Recognition of a bacterial YolD-like protein by an antibody Fv

A tyrosine on a strand of the target, a bacterial YolD-like family protein, is touched by both chains of the starting antibody Fv. Around it lie valines, a histidine, several charged side chains and a helix. All structures and binding effects described here are computed, and experiments might show otherwise.

Target sequence: MERPVLSEEQFAEFEFVISSAVSEDMPLFFELYDDGFIREVSGRVVYVDHLRKEFRVKDNRGDTNFVKFADILNVKNAPSG

Starting Fv: VH: QVQLQESGPGLVAPSQSLSITCTVSGFSLTDYIVNWVRQPPGKGLEWLGMIFDDGSTDYNSALKSRLSISKDNSKSQVFLKMNSLHTDDTARYYCARLLLIFLRYWGQGTTVTVSS VL: DIVLTQSPASLSASVGETVTITCRASGNIDNILAWYQQKQGKSPQLLVYYAKILEDGVPSRFSGSGSGTQYSLKINSLQPDDFGSYYCQHEYDGTITFGGGTKLEIK

Predicted structure:
């Protein structure tokens, strides 16, 4: 698939969802563009690197995932677990 | 519930080293980032450094040559070491847990006096 | 590194007054800014993050505003519990920087 172009409104929605989940220490579910495919990451945001434009996301296995801002296609509150 | 508690020596002589322990509960150090901040009497807050979930560290560049932050994940302890103390290092020392890039949970702090 | 300059350094005000404290950054910080309250003898407490978002439990009489290099914390209808010191804070490339603080005293 080609990289979808997201609107400013969609990015504002993502910022709101991320901010709310972090405020409540709740996990998020990300859909990411990955070289023509959709990759999924679920976990808690533990750090934001504004220089590298990425989130550090810790999943429930304890593994660290780096989520680039530009790769986010969608984000929502993760299901429990 | 999230708690952080600092423990330090109280009084230390100049030129000696400072060691402070932050004991945490309610969360795992493998999952969160802890910062050190100090406050000289009557003065503002000064960030010292942080230790990431993976054990990597960032330091205040002005103090980096004298600072070391480490942790023991199994004991839920974060350690601050500062060498070559001056009287200007007299301060209340805090540990705090990061929320994104802001400090949501703070310990009560421990006062360290550097005096002959 | 970004330098944060708070003004005023100290301020006297009465209960019921509205006050505004400012934080000026040496370069654009894109709303990456927090405000903290520190009551006498206590630890700092997060009030506002990302310039405008109130931490849970913070009274709505507190509000953050600003953009670019100019940011403000406004406290409407001051209460006795609001007196203390206020700090702004920014993060850049793994480095946290605080403003110099504003001491808010009862008149």
């Amino acid at each position: 698939m080609e990289r979808p172009v997201l609107s400013e409104e969609q990015f504002a929605e993502f910022e709101f969802v991320i901010s709310s989940a972090v405020s409540e220490d709740m996990p998020l579910f990300f859909e990411l563009y990955d070289d023509g495919f959709i990759r999924e990451v679920s976990g808690r945001v533990v750090y934001v690197d504004h220089l590298r434009k990425e989130f550090r996301v810790k999943d429930n296995r304890g593994d660290t995932n780096f989520v680039k801002f530009a790769d986010i296609l969608n984000v929502k509150n993760a299901p429990s677990g | 519930q999230v708690q952080l508690q600092e423990s330090g020596p109280g009084l230390v002589a100049p030129s000696q080293s400072l060691s402070i322990t932050c004991t945490v509960s309610g969360f795992s150090l493998t999952d969160y980032i802890v910062n050190w901040v100090r406050q000289p009497p009557g003065k503002g807050l000064e960030w010292l450094g942080m230790i990431f979930d993976d054990g990597s560290t960032d330091y205040n560049s002005a103090l980096k040559s004298r600072l070391s932050i480490s942790k023991d994940n199994s004991k839920s302890q974060v350690f601050l070491k500062m060498n070559s103390l001056h009287t200007d290092d007299t301060a209340r020392y805090y540990c705090a847990r990061l929320l994104l890039i802001f400090l949501r949970y703070w310990g009560q702090g421990t006062t360290v006096t550097v005096s002959s | 590194d970004i330098v944060l300059t708070q003004s005023p350094a100290s301020l006297s005000a009465s209960v019921g007054e509205t006050v505004t404290i400012t934080c000026r950054a040496s370069g654009n910080i894109d709303n990456i800014l927090a405000w903290y309250q520190q009551k006498q003898g206590k630890s700092p407490q997060l009030l506002v993050y990302y310039a405008k978002i109130l931490e849970d439990g913070v009274p709505s009489r507190f509000s953050g505003s600003g953009s670019g290099t100019q940011y403000s914390l406004k406290i409407n209808s001051l209460q006795p519990d609001d007196f203390g010191s206020y700090y702004c804070q920014h993060e850049y490339d793994g480095t946290i920087t605080f403003g110099g603080g504003t001491k808010l005293e009862i008149k």

Binder residues are marked HC (heavy chain) or LC (light chain), and unmarked residues belong to the target. Numbering is sequential along each chain. Each mutant is made from and compared with the reference, the best design so far.

1. HC F52W with HC L99F is predicted to enhance affinity over the starting Fv. In CDR-H2, HC Trp52 keeps the phenylalanine's contacts with Tyr47 and Arg56. In CDR-H3, HC Phe99 reaches Ser23 as well as Val22. Elsewhere, HC Arg97 gains a salt bridge to Asp25. The larger aromatic surfaces probably cover the site better, although their contributions cannot be separated. Both changes enter the reference.

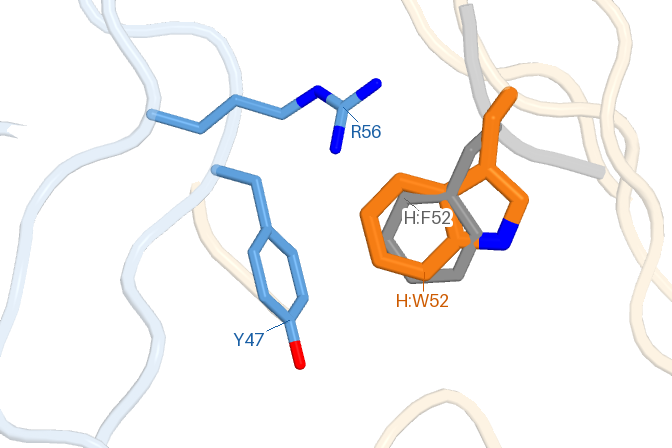
HC F52W beside Tyr47 and Arg56, with the old side chain gray, the new one orange and target residues blue. In every panel, a dashed line is a polar contact in that particular model; a bond that most other predictions lack is treated as absent in the text.

2. For predicted binding, HC Y32W, HC D53L and HC I101H together are very harmful. In the reference, HC Tyr32 lies against Asp25 and Arg44, HC Asp53 pairs with Arg56 and Lys58, and HC Ile101 contacts Tyr47 and His50. The mutant cannot be placed reliably on the target. Removing an acid from between basic side chains is a plausible cause, and the changes are dropped.

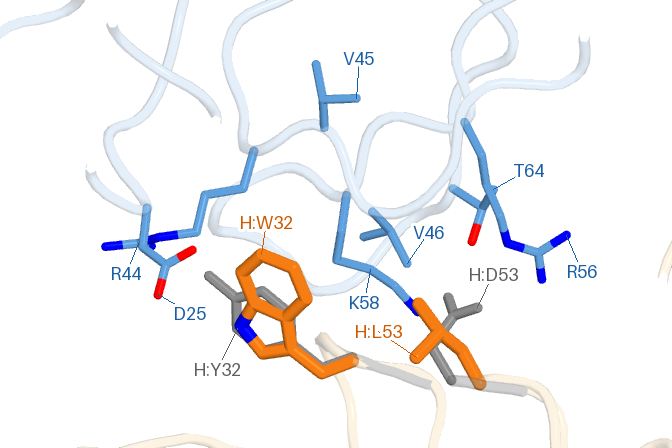
HC Y32W and HC D53L, laid onto the reference pose, near Asp25, Arg44, Arg56 and Lys58.

3. Next come HC I33A and HC Y105A, and the prediction is greatly reduced binding. HC Ile33 in CDR-H1 rests on Tyr47, whereas HC Tyr105 only grazes Asp25. Neither alanine holds a contact, and the CDR-H2 salt bridges to Arg56 disappear. The larger residues may support the loops as well as touch the target. The reference stands.

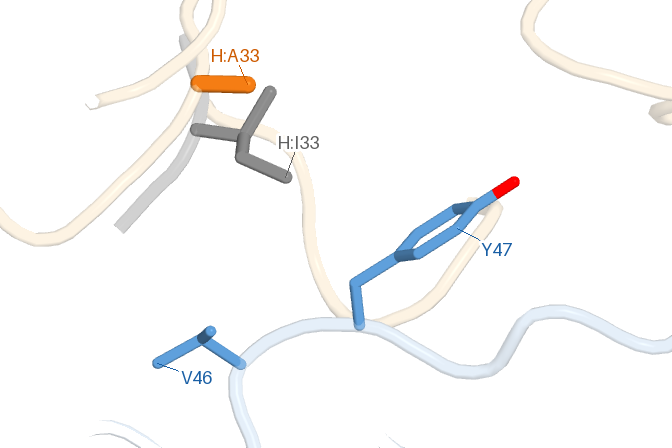
HC I33A beside Val46 and Tyr47.

4. In the mutant with HC D54L and HC F99Y, the modelled interaction is weakened. HC Leu54 trades a salt bridge with Arg56 for glancing contacts, and HC Tyr99 keeps Val22 but loses Ser23. The missing charge, the added hydroxyl or both could be responsible. Neither change is kept.

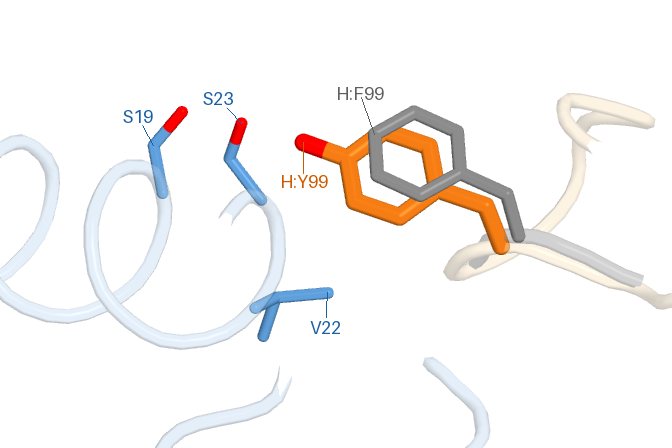
HC F99Y beside Ser19, Val22 and Ser23.

5. With HC D53P and HC F99Y, binding is expected to fall far below that of the reference. No dependable complex emerges. Since mutant 4 still docks with HC Tyr99, suspicion falls on the proline, which removes the charge facing Arg56 and Lys58 and constrains the CDR-H2 backbone. The pair is discarded.

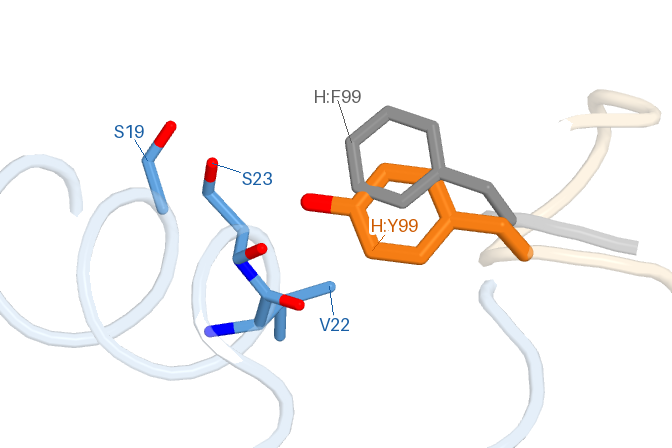
HC F99Y with the helix residues Ser19, Val22 and Ser23.

6. Once HC R97N and LC E91Y are in the sequence, predicted affinity is much lower. HC Asn97 gives up the salt bridge to Asp25, while LC Tyr91 in CDR-L3 touches and hydrogen-bonds to Tyr47 as the glutamate does. The bridges from HC Asp54 to Arg56 and LC Asp93 to Arg52 also vanish, suggesting a wider shift in fit. The reference is retained.

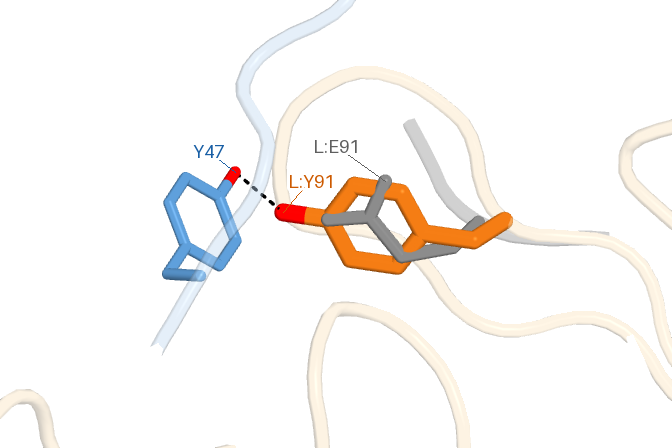
LC E91Y beside Tyr47.

7. HC I101V with LC I53R is predicted to enhance affinity. The smaller HC Val101 retains Tyr47 and His50 and adds Val48. In CDR-L2, where LC Ile53 has no lasting contact, arginine reaches the helix, forming a salt bridge with Glu15 and a hydrogen bond with Ser19. The backbone of LC Gly94 also gains a hydrogen bond to Tyr47. A closer central fit and new polar contacts may both help, and this mutant becomes the reference.

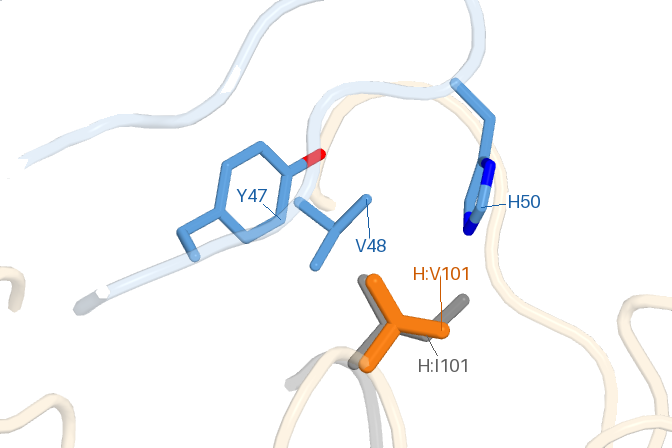
HC I101V among Tyr47, Val48 and His50.

8. For computed binding, HC W52V, HC D53E and HC R97P are severely harmful. The mutant has no trustworthy docking arrangement, so only the old contacts offer clues. Valine has less surface than tryptophan to offer Tyr47 and Arg56, glutamate lengthens the acid facing Arg56 and Lys58, and proline cannot pair with Asp25. None is carried forward.

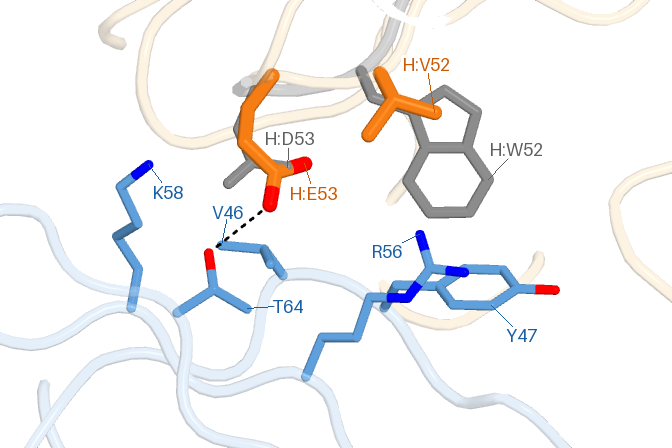
HC D53E and HC W52V near Val46, Tyr47, Arg56 and Lys58.

9. For LC Y49S with LC D93L, the prediction is much weaker binding. The framework residue LC Tyr49 only brushes Ser23, and serine makes no stable contact. LC Leu93 still meets Leu51 but forfeits the salt bridge to Arg52. Relief of the repulsion between LC Asp93 and Asp49 apparently does not offset the losses, and the reference stays.

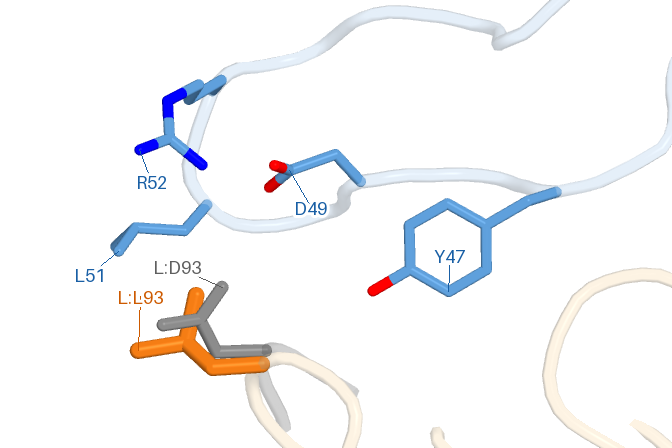
LC D93L near Asp49, Leu51 and Arg52.

10. In the mutant with HC L100I and LC Y50F, the modelled interaction is greatly weakened. HC Ile100 contacts Val22 and Val48, as leucine does. LC Phe50 remains against His50 but lacks the hydroxyl that hydrogen-bonds to it. That bond is the clearest loss, although the different branching of isoleucine may also matter. Both changes are set aside.

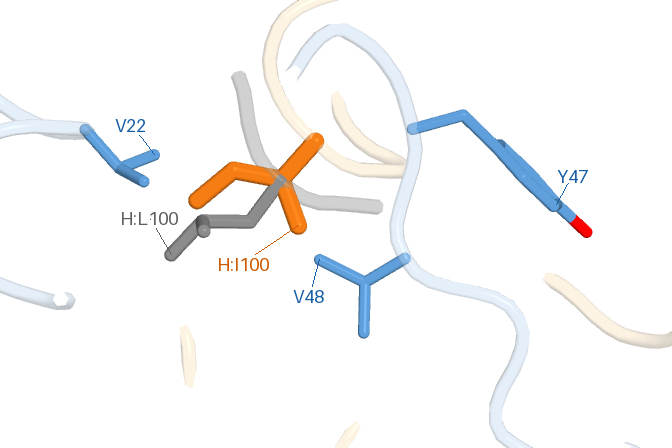
HC L100I beside Val22, Tyr47 and Val48.

11. With HC D31N, HC L100Q and LC E91T, binding is expected to decrease sharply. HC position 31 is marginal to the interface in either form. HC Gln100 still meets Val22 and Val48, but its polar amide probably suits them poorly. The shorter LC Thr91 loses the hydrogen bond to Tyr47, and HC Arg97 loses its bridge to Asp25. The reference is unchanged.

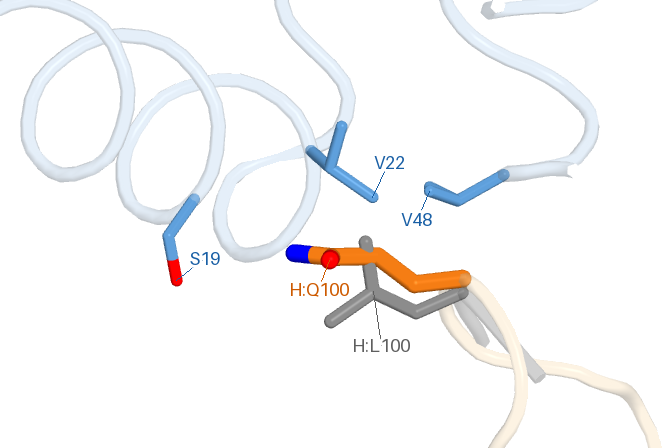
HC L100Q beside Ser19, Val22 and Val48.

12. Once LC R53K and LC E91Y are present, computed affinity is far lower. LC Lys53 keeps the hydrogen bond to Ser19 but not the salt bridge to Glu15. LC Tyr91 again preserves the Tyr47 contacts. Its presence here and in mutant 6 suggests a cost of bulk that those contacts do not reveal, though it is never tested alone. Neither change is adopted.

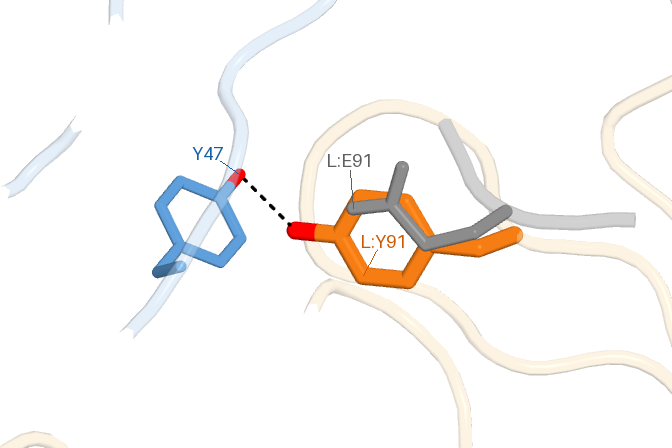
LC E91Y next to Tyr47.

13. HC R104L, LC E55L and LC G94H together are predicted to enhance affinity. LC His94 lies against Tyr47, replacing the glycine's backbone hydrogen bond. HC Leu104 loses the arginine's hydrogen bond to the Ser23 backbone, and LC position 55 makes no persistent contact before or after. HC Leu100 now also reaches Ser19. Added packing may outweigh the lost bonds, and all three changes join the reference.

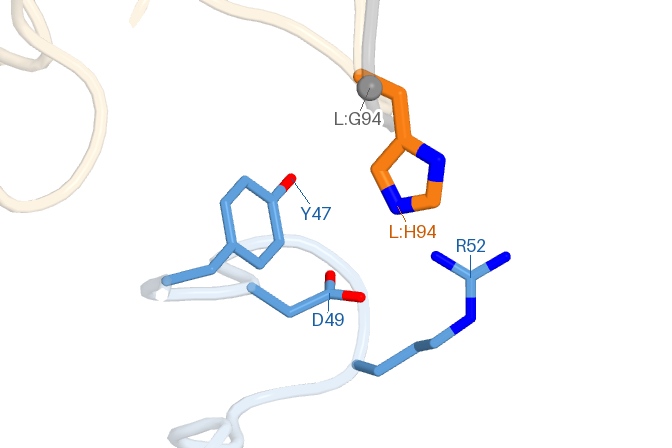
LC G94H near Tyr47, Asp49 and Arg52.

14. For predicted binding, HC I33T, HC L100R and LC Y50W are highly damaging. No reliable complex is obtained. Threonine offers less nonpolar surface to Val46 and Tyr47, arginine would bring charge to Val22 and Val48, and tryptophan lacks the hydroxyl that bonds to His50. Any of these could contribute, and the reference holds.

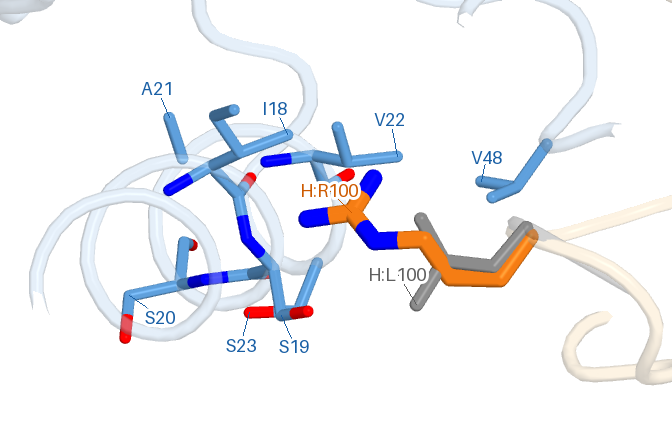
HC L100R, laid onto the reference pose, near Ser19, Val22, Ser23 and Val48.

15. For HC D31S with HC Y32W, the prediction is reduced binding. Both CDR-H1 positions move from glancing to fuller contact, HC Ser31 with Lys58 and HC Trp32 with Asp25, Arg44 and Val46. However, HC Ile33 and HC Asp53 lose Val46, and HC Leu100 loses Ser19. The local gain may come at the expense of the overall fit. The changes are not kept.

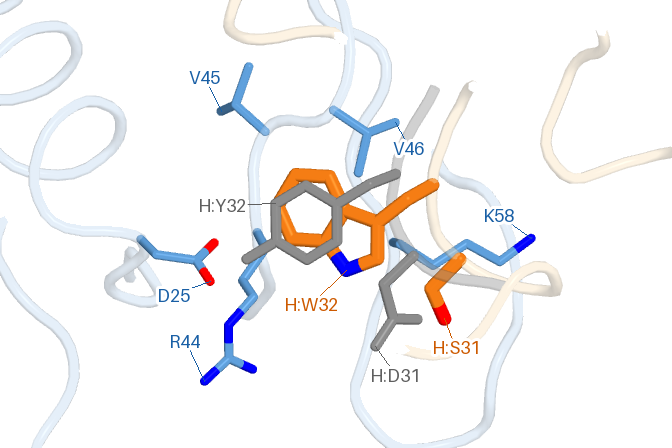
HC Y32W and HC D31S near Asp25, Arg44, Val46 and Lys58.

The best design overall is mutant 13, carrying HC F52W, L99F, I101V and R104L with LC I53R, E55L and G94H. It is predicted to bind far better than the starting Fv, and its interface is modelled with confidence.

Final Fv: VH: QVQLQESGPGLVAPSQSLSITCTVSGFSLTDYIVNWVRQPPGKGLEWLGMIWDDGSTDYNSALKSRLSISKDNSKSQVFLKMNSLHTDDTARYYCARLFLVFLLYWGQGTTVTVSS VL: DIVLTQSPASLSASVGETVTITCRASGNIDNILAWYQQKQGKSPQLLVYYAKRLLDGVPSRFSGSGSGTQYSLKINSLQPDDFGSYYCQHEYDHTITFGGGTKLEIK

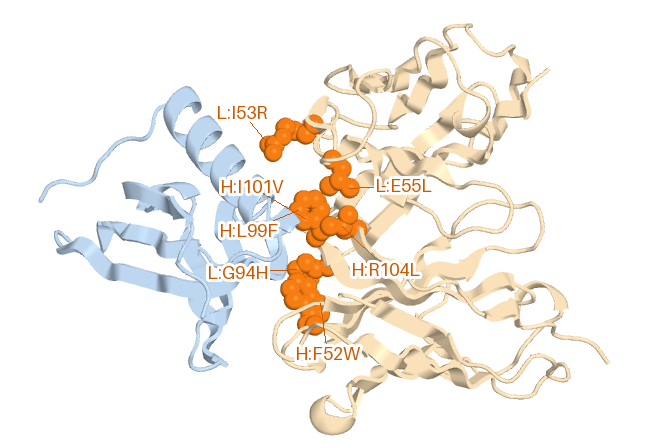
The final complex, with the target pale blue, the binder pale orange and side chains that differ from the start as orange spheres.

The predictions favor a binder that surrounds Tyr47 with aromatic rings at HC 52 and LC 94, aliphatic side chains at HC 33 and HC 101, and a hydrogen-bonding glutamate at LC 91. Beside this core, they favor HC Phe99 against Val22 and Ser23, HC Leu100 against Val22 and Val48, and LC Tyr50 bonded to His50.

At the rim they favor complementary charge: HC Asp53 and HC Asp54 for the Arg56 and Lys58 patch, LC Asp93 for Arg52, and HC Arg97 for Asp25. LC Arg53 reaches the helix, although its partners in the final model are Phe16 and Ser20, so its bridge to Glu15 may be dispensable.

Because every mutant combines changes, these preferences remain inferences. The predictions argue against removing the paired charges, putting proline at HC 53 or HC 97, placing polar or charged groups at HC 100, and enlarging HC 32 or LC 91. Even conservative changes deserve caution where they remove a hydrogen bond or salt bridge.